Scientist: What surface does this antibody Fv cover on its target, a YhcH/YjgK/YiaL family protein from Rikenellaceae?

Target: MKQAFELIASTDWTTMEPGIHELDGKDIYVNVMERELKQKPDAKLEIHNEYIDIQVLIRGEEESFGWSERRELKKPLGEFSVENDIQLFDDVPQTYYTMRPGQFTVLFPEDGHAPMVGEGTVRKIIVKVRK

Starting design: VH: EVQLVESGGGLVQPGGSLRLSCAASGFTIYNVNIHWVRQAPGKGLEWVARILPALKLRRYADSVKGRFTISADTSKNTAYLQMNSLRAEDTAVYYCAKFFGSELDPDPDVWGQGTLVTVSS VL: DIQMTQSPSSLSASVGDRVTITCRASQDLLLDDENWLAWYQQKPGKAPKLLIYWGDDLQSGVPSRFSGSGSGTDFTLTISSLQPEDFATYYCQQQLRSPETFGQGTKVEIK

In silico complex, binder last:
Amino acid sequence: MKQAFELIASTDWTTMEPGIHELDGKDIYVNVMERELKQKPDAKLEIHNEYIDIQVLIRGEEESFGWSERRELKKPLGEFSVENDIQLFDDVPQTYYTMRPGQFTVLFPEDGHAPMVGEGTVRKIIVKVRK
Amino acid sequence: EVQLVESGGGLVQPGGSLRLSCAASGFTIYNVNIHWVRQAPGKGLEWVARILPALKLRRYADSVKGRFTISADTSKNTAYLQMNSLRAEDTAVYYCAKFFGSELDPDPDVWGQGTLVTVSS
Amino acid sequence: DIQMTQSPSSLSASVGDRVTITCRASQDLLLDDENWLAWYQQKPGKAPKLLIYWGDDLQSGVPSRFSGSGSGTDFTLTISSLQPEDFATYYCQQQLRSPETFGQGTKVEIK
Repeated sequence: MKQAFELIASTDWTTMEPGIHELDGKDIYVNVMERELKQKPDAKLEIHNEYIDIQVLIRGEEESFGWSERRELKKPLGEFSVENDIQLFDDVPQTYYTMRPGQFTVLFPEDGHAPMVGEGTVRKIIVKVRK
Repeated sequence: EVQLVESGGGLVQPGGSLRLSCAASGFTIYNVNIHWVRQAPGKGLEWVARILPALKLRRYADSVKGRFTISADTSKNTAYLQMNSLRAEDTAVYYCAKFFGSELDPDPDVWGQGTLVTVSS
Repeated sequence: DIQMTQSPSSLSASVGDRVTITCRASQDLLLDDENWLAWYQQKPGKAPKLLIYWGDDLQSGVPSRFSGSGSGTDFTLTISSLQPEDFATYYCQQQLRSPETFGQGTKVEIK
């Protein structure tokens, strides 16, 4: 965790090549993304088991996240994928929150989250830290 | 205009060494992966190595691990491939390349013209 | 490592023919709604030239007769009406994880 924040703070992500960069084998990796945001119905809640997310908005206007407590999720859209460390849900998020450039959110396995909500295009990073 | 230019190829005996250079112009290599890809005569493309200088990340194909070392000098905007303990099967044209990055902040695919390495007694 | 298998290894075709080349990855290449798969064309003595990125997006300056399709592990390059300049070797490459492996290539020859 501390190592991940040190790497985030010490690196200029604004011009970093998009894609996955393995920072410490499979223990810490980053996904650098540039994508158009989506509308609330298209952004599904997801959960992870093996990795903690540190998501940082790098460039754009803002990004909103749907959030629900994992134990409250009732409408799975398939079985948990061990290979991809993910399961999606069709539940309506309990709440939404918004990040601006330079802000970050930390999402644990107990956090159901629906990222990429909003208008326009953003650059963001998703740092995965193995539990 | 974006460009990659390889140099340093030549004839070398088995067990010998060469260092290849990949000079970039029109973009900075610091924040992108620079790859080496080789092609033996009459054969297909084989990925060899990459470096991402900003994060000091290096990766190698199993066929070259322990013998080849990729590096970069960002002040010269140049990547290098140090090839040691060369074998006949390392004979190939060596390309350096930057793969396509992004539509939204264009990051084009770029290949050099290649440099020939011949390992023969 | 992700293995990439192309089929066929070679084919003979005439100008005007529809040509399809397939590529299979040993692992799913879909990440963040994009398939991290590229198609390259290579002519003798030349560096590879990018045709298709992200599985199905046409690179700027590439003729529209080229198209990519598929998702996950199975991908296809299609040339809708083969032209004289299309006789070349074609490679798929996964760009998701190192080593960024290539398929073994498909040589398209004049019949």

Colleague: Mainly a loop carrying target T15 to G19 and the adjoining strand, I20 to L23, with E34 and R35 nearby. Numbering runs sequentially along each chain. Every structure and binding outcome here is a computed prediction, not an assay measurement.

Scientist: Light L31, in CDR-L1, rests against target I20. Estimate whether light L31D improves, impairs or maintains binding.

Colleague: It likely impairs it severely, and no reliable pose emerges. A charged carboxylate is probably a poor partner for hydrophobic I20. We keep the starting design.

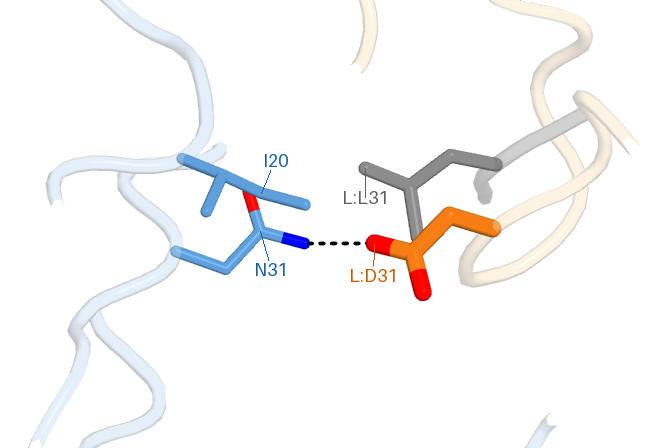
Light L31D near target I20 and N31, with the old side chain gray, the new one orange and target residues blue. In every panel, a dashed line is a polar contact in that particular model; the discussion ignores those that don't recur across predictions.

Scientist: Heavy N31, in CDR-H1, hydrogen-bonds to target T15, lies against T15 and M16, and pairs backbones with E17. Heavy A54, in CDR-H2, grazes M16. Is heavy N31D+A54G a predicted improvement or regression?

Colleague: A large regression, with the binder's placement uncertain. Added charge near target D12 or a floppier CDR-H2 could be responsible.

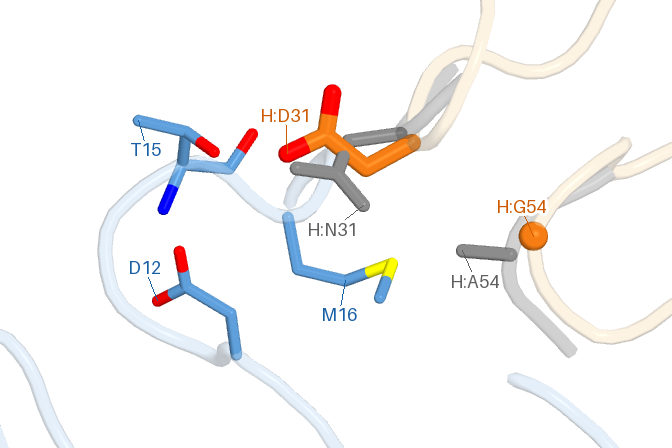
Heavy N31D+A54G laid onto the earlier pose, with target D12, T15 and M16.

Scientist: Heavy L55, in CDR-H2, nestles among target T11, M16, H21 and L23. Is heavy L55I predicted to improve on the working design?

Colleague: No, it's a step backward. Isoleucine retains only L23, and heavy L57 loses its own contact with that residue. Branching nearer the backbone probably suits this hydrophobic patch less well.

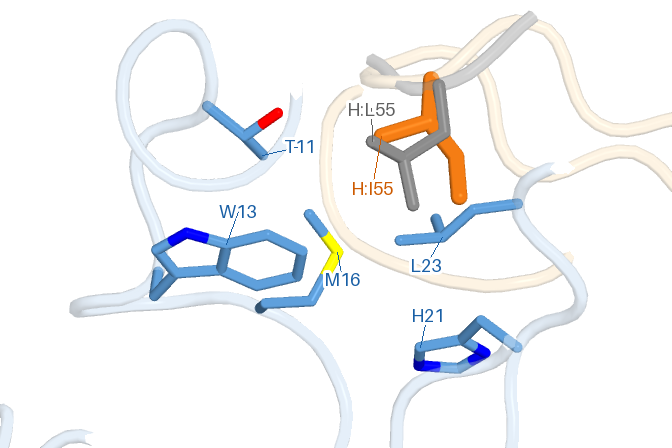
Heavy L55I among target T11, M16, H21 and L23.

Scientist: Take that leucine again, along with light D32 in CDR-L1, which hydrogen-bonds to target N31, touches M33 and bonds through its backbone to R35. Will the target be bound less tightly after heavy L55Y + light D32H?

Colleague: Yes, much less tightly by prediction, and the pose is too uncertain to read. Tyrosine may crowd the patch, or histidine may disrupt the light chain's hydrogen bonds.

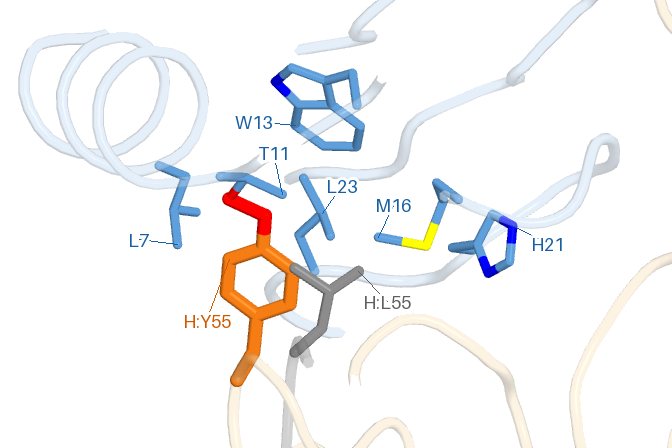
Heavy L55Y beside target T11, W13, M16, H21 and L23.

Scientist: I'd welcome your opinion on whether heavy L55W alone, in that same patch, pushes affinity up or down.

Colleague: Far down, in the model. Tryptophan keeps leucine's partners, reaches target L7, W13 and V30, and hydrogen-bonds to T11, while heavy L57 loses L23. The added contacts don't explain the drop, though accommodating the ring may strain the fit.

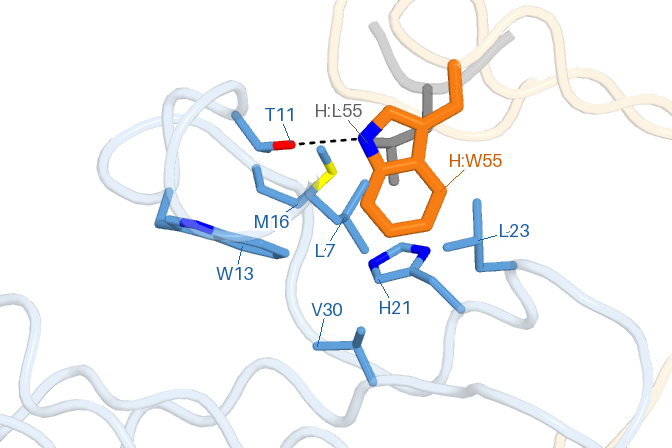
Heavy L55W with target L7, T11, W13, M16, H21, L23 and V30.

Scientist: Also in CDR-H2, heavy L52 leans on target M16 and H21, and heavy L57 on E22 and L23. What would you estimate for heavy L52F+L57M?

Colleague: It likely impairs binding greatly, leaving no trustworthy pose. Both replacements are hydrophobic, so shape may be the problem, but neither is tested alone.

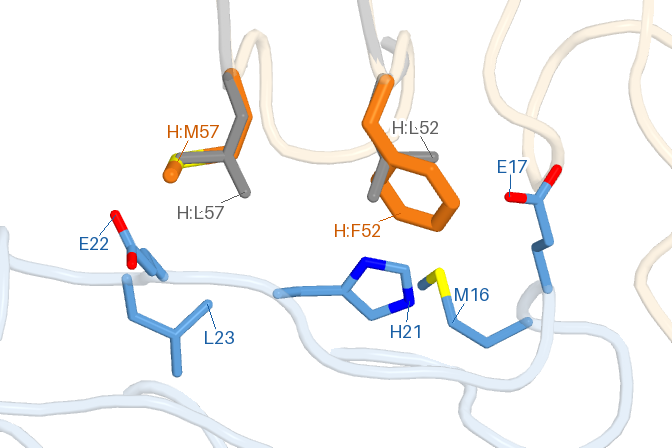
Heavy L52F+L57M laid onto the earlier pose, with target M16, H21, E22 and L23.

Scientist: Heavy N31S+L55T alters the asparagine at target T15 and the leucine between M16 and L23. Is that an expected improvement or regression?

Colleague: A steep regression, without a dependable pose. Small, polar threonine may leave the hydrophobic patch underfilled, though serine could contribute too.

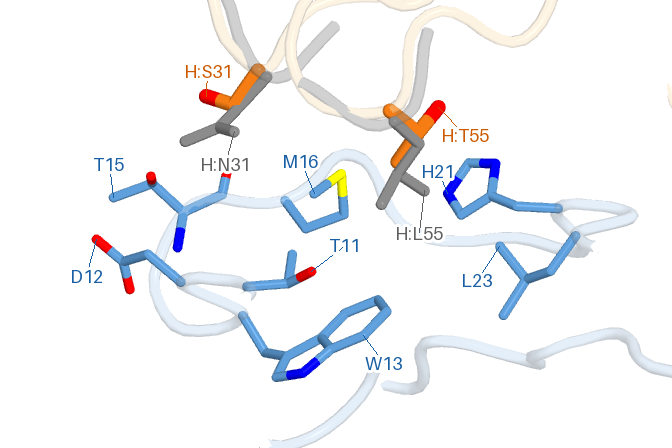
Heavy N31S+L55T laid onto the earlier pose, with target T15, M16, H21 and L23.

Scientist: Heavy N33, in CDR-H1, hydrogen-bonds to target E17 through both backbone and side chain. Is heavy N33S an improvement?

Colleague: Yes, a predicted improvement, and it becomes the working design. Serine preserves both bonds. Heavy R50 gains a salt bridge with target E17 and a hydrogen bond to H21, and heavy A54 settles onto M16, although heavy L57 loses L23. The shorter side chain plausibly lets its neighbors approach more closely.

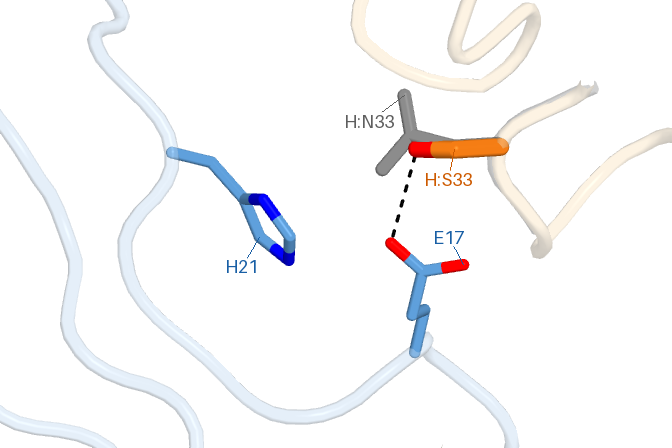
Heavy N33S beside target E17 and H21.

Scientist: Heavy D105, in CDR-H3, sits near the like charge of target E34, and heavy L52 contacts M16 and H21. Will binding be looser after heavy L52S+D105R?

Colleague: Yes, the prediction is far looser, with no clear pose. Arginine might look suited to E34, but target R59 and R123 are also nearby. Serine, meanwhile, offers little to cover M16. Either could be the cause.

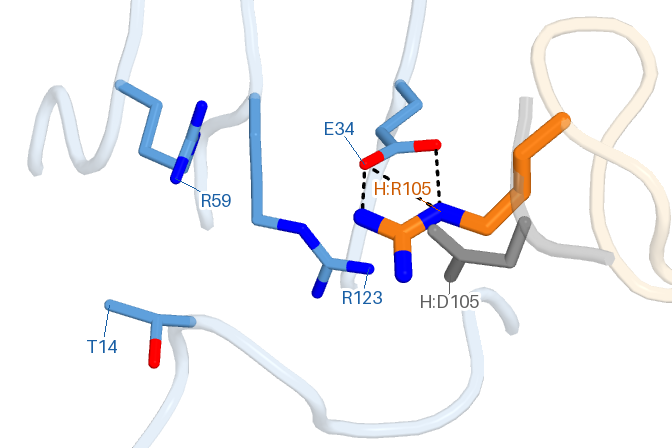
Heavy D105R near target E34, R59 and R123.

Scientist: Heavy G101, in CDR-H3, only brushes target P18. Does heavy G101F push affinity up or down?

Colleague: Sharply down, as modelled. The ring lies against target E17 and P18, but heavy R59 loses its salt bridge with target E22. The bulk may shift the binder, or the loop may need glycine's flexibility.

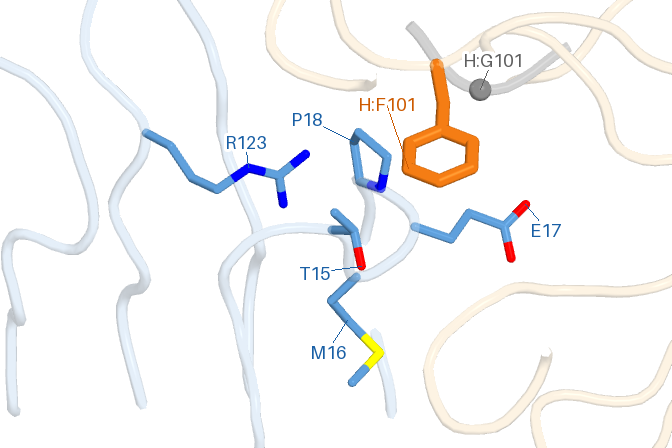
Heavy G101F beside target M16, E17 and P18.

Scientist: Heavy N31 and L52 both touch target M16. Estimate the effect of heavy N31R+L52V.

Colleague: It likely impairs binding badly. Arginine keeps the old contacts and adds a salt bridge and hydrogen bond with target D12. However, valine scarcely reaches M16 and H21, and heavy R50 loses its bridge to E17. Lost packing may outweigh the exposed new bridge, but the changes aren't separated.

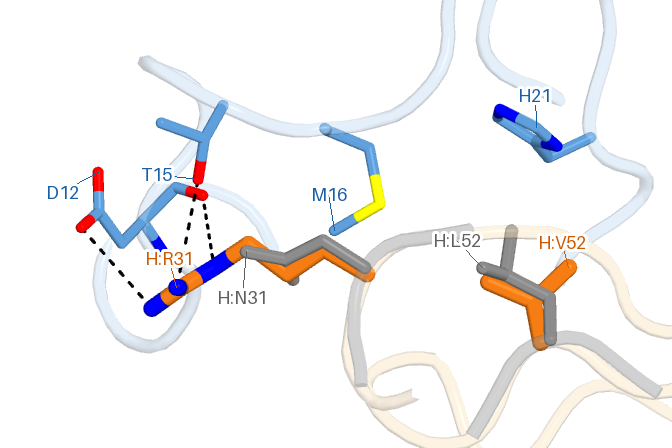
Heavy N31R+L52V with target D12, T15, M16 and H21.

Scientist: Heavy L104, in CDR-H3, lies against target E34, and heavy N31 still bonds to T15. Is heavy N31T+L104S an improvement or a regression?

Colleague: A major predicted regression. Threonine bonds to the backbone of target T15 and keeps asparagine's other contacts. Serine trades packing for a hydrogen bond to E34, perhaps a poor exchange where water competes for that bond.

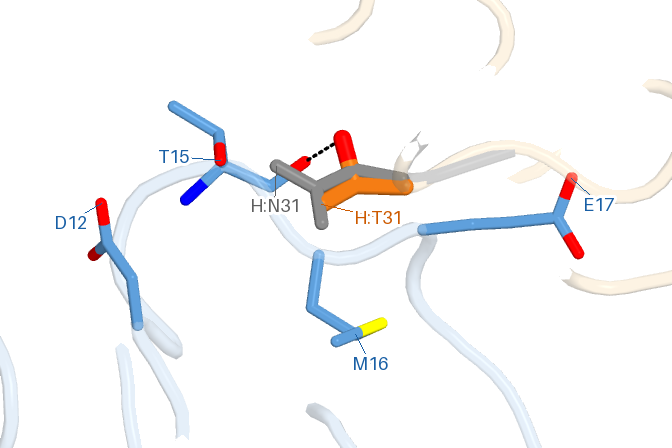
Heavy N31T with target T15, M16 and E17.

Scientist: Light R97, in CDR-L3, makes only glancing contact with target I20. Pair it with that same change beside T15: is heavy N31T + light R97W an improvement over the working design?

Colleague: Yes, the model favors it, and both changes carry forward. Tryptophan spreads across target I20, E22, K26 and Y29, and threonine behaves as before. Light D28 gains hydrogen bonds to target E83 and N84, despite sharing E83's charge. Heavy R50 loses its E17 bridge, heavy L57 its H21 contact, and heavy R59 its bond to E22's backbone.

The broad aromatic contact is a plausible reason, though neither change is isolated. Threonine's presence here also suggests that heavy L104S drove the previous loss.

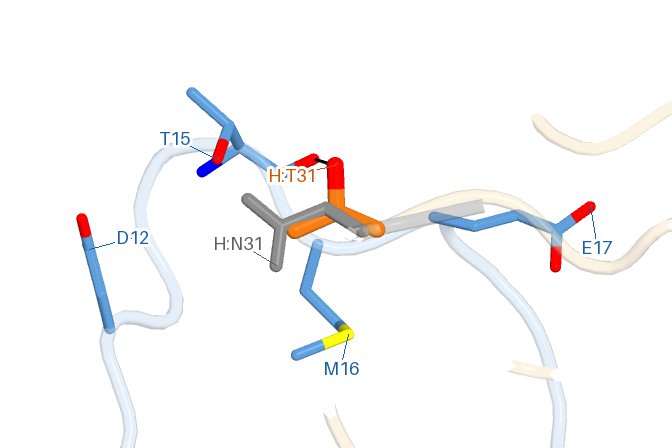
Heavy N31T with target D12, T15, M16 and E17.

Scientist: Heavy V32 in CDR-H1 and heavy F99 at the base of CDR-H3 each skim target E17. Will the target be bound less tightly after heavy V32L+F99M?

Colleague: No, about equally tightly by prediction, so the working design stays. Leucine now rests on E17, while methionine remains marginal. A little more hydrophobic contact with a glutamate apparently adds little.

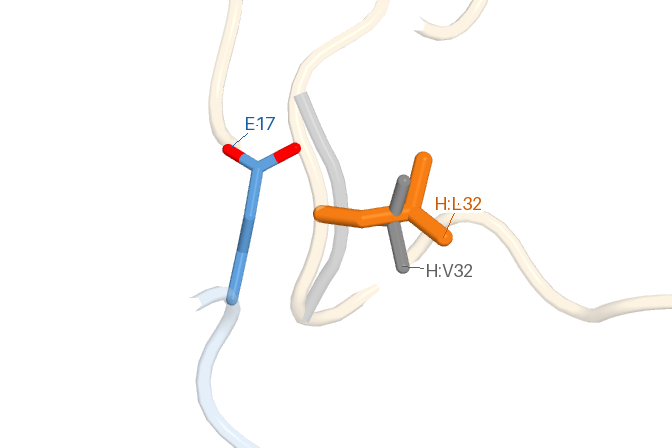
Heavy V32L beside target E17.

Scientist: Which design comes out best overall?

Colleague: The one with heavy N31T+N33S and light R97W. It is predicted to bind far better than the start, with a confidently modelled interface.

Final design: VH: EVQLVESGGGLVQPGGSLRLSCAASGFTIYTVSIHWVRQAPGKGLEWVARILPALKLRRYADSVKGRFTISADTSKNTAYLQMNSLRAEDTAVYYCAKFFGSELDPDPDVWGQGTLVTVSS VL: DIQMTQSPSSLSASVGDRVTITCRASQDLLLDDENWLAWYQQKPGKAPKLLIYWGDDLQSGVPSRFSGSGSGTDFTLTISSLQPEDFATYYCQQQLWSPETFGQGTKVEIK

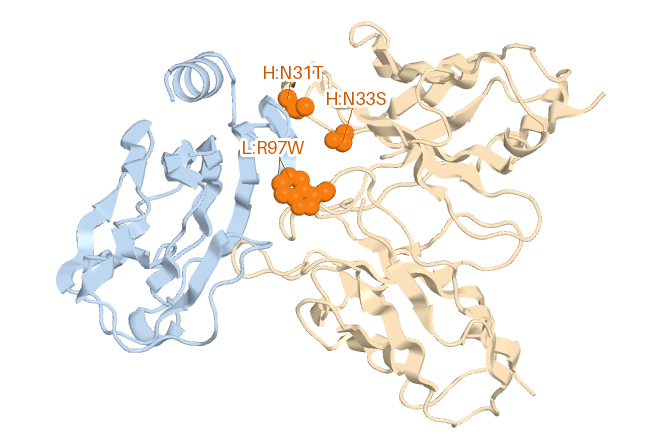
The final complex, target pale blue and binder pale orange, with side chains that differ from the start as orange spheres.

Scientist: So what does this target want from a binder?

Colleague: The predictions favor small polar residues along its T15 to E17 loop: serine at heavy 33, with threonine compatible at heavy 31. They favor leucine at heavy 55 over target M16, H21 and L23 and, on evidence from paired changes, leucines at heavy 52 and 104. Target I20 suits hydrophobic cover from light L31 and probably light W97.

Around these, the modelled interface uses heavy R50 to hydrogen-bond with target H21 and light D32 with target N31. Salt bridges join heavy R59 to target E22, light D33 to target K38, and light E34 to target R35.

The predictions argue against an acid at light 31, a large ring at heavy 55 or 101, and even isoleucine at heavy 55. Here, a close fit appears to matter more than extra contacts.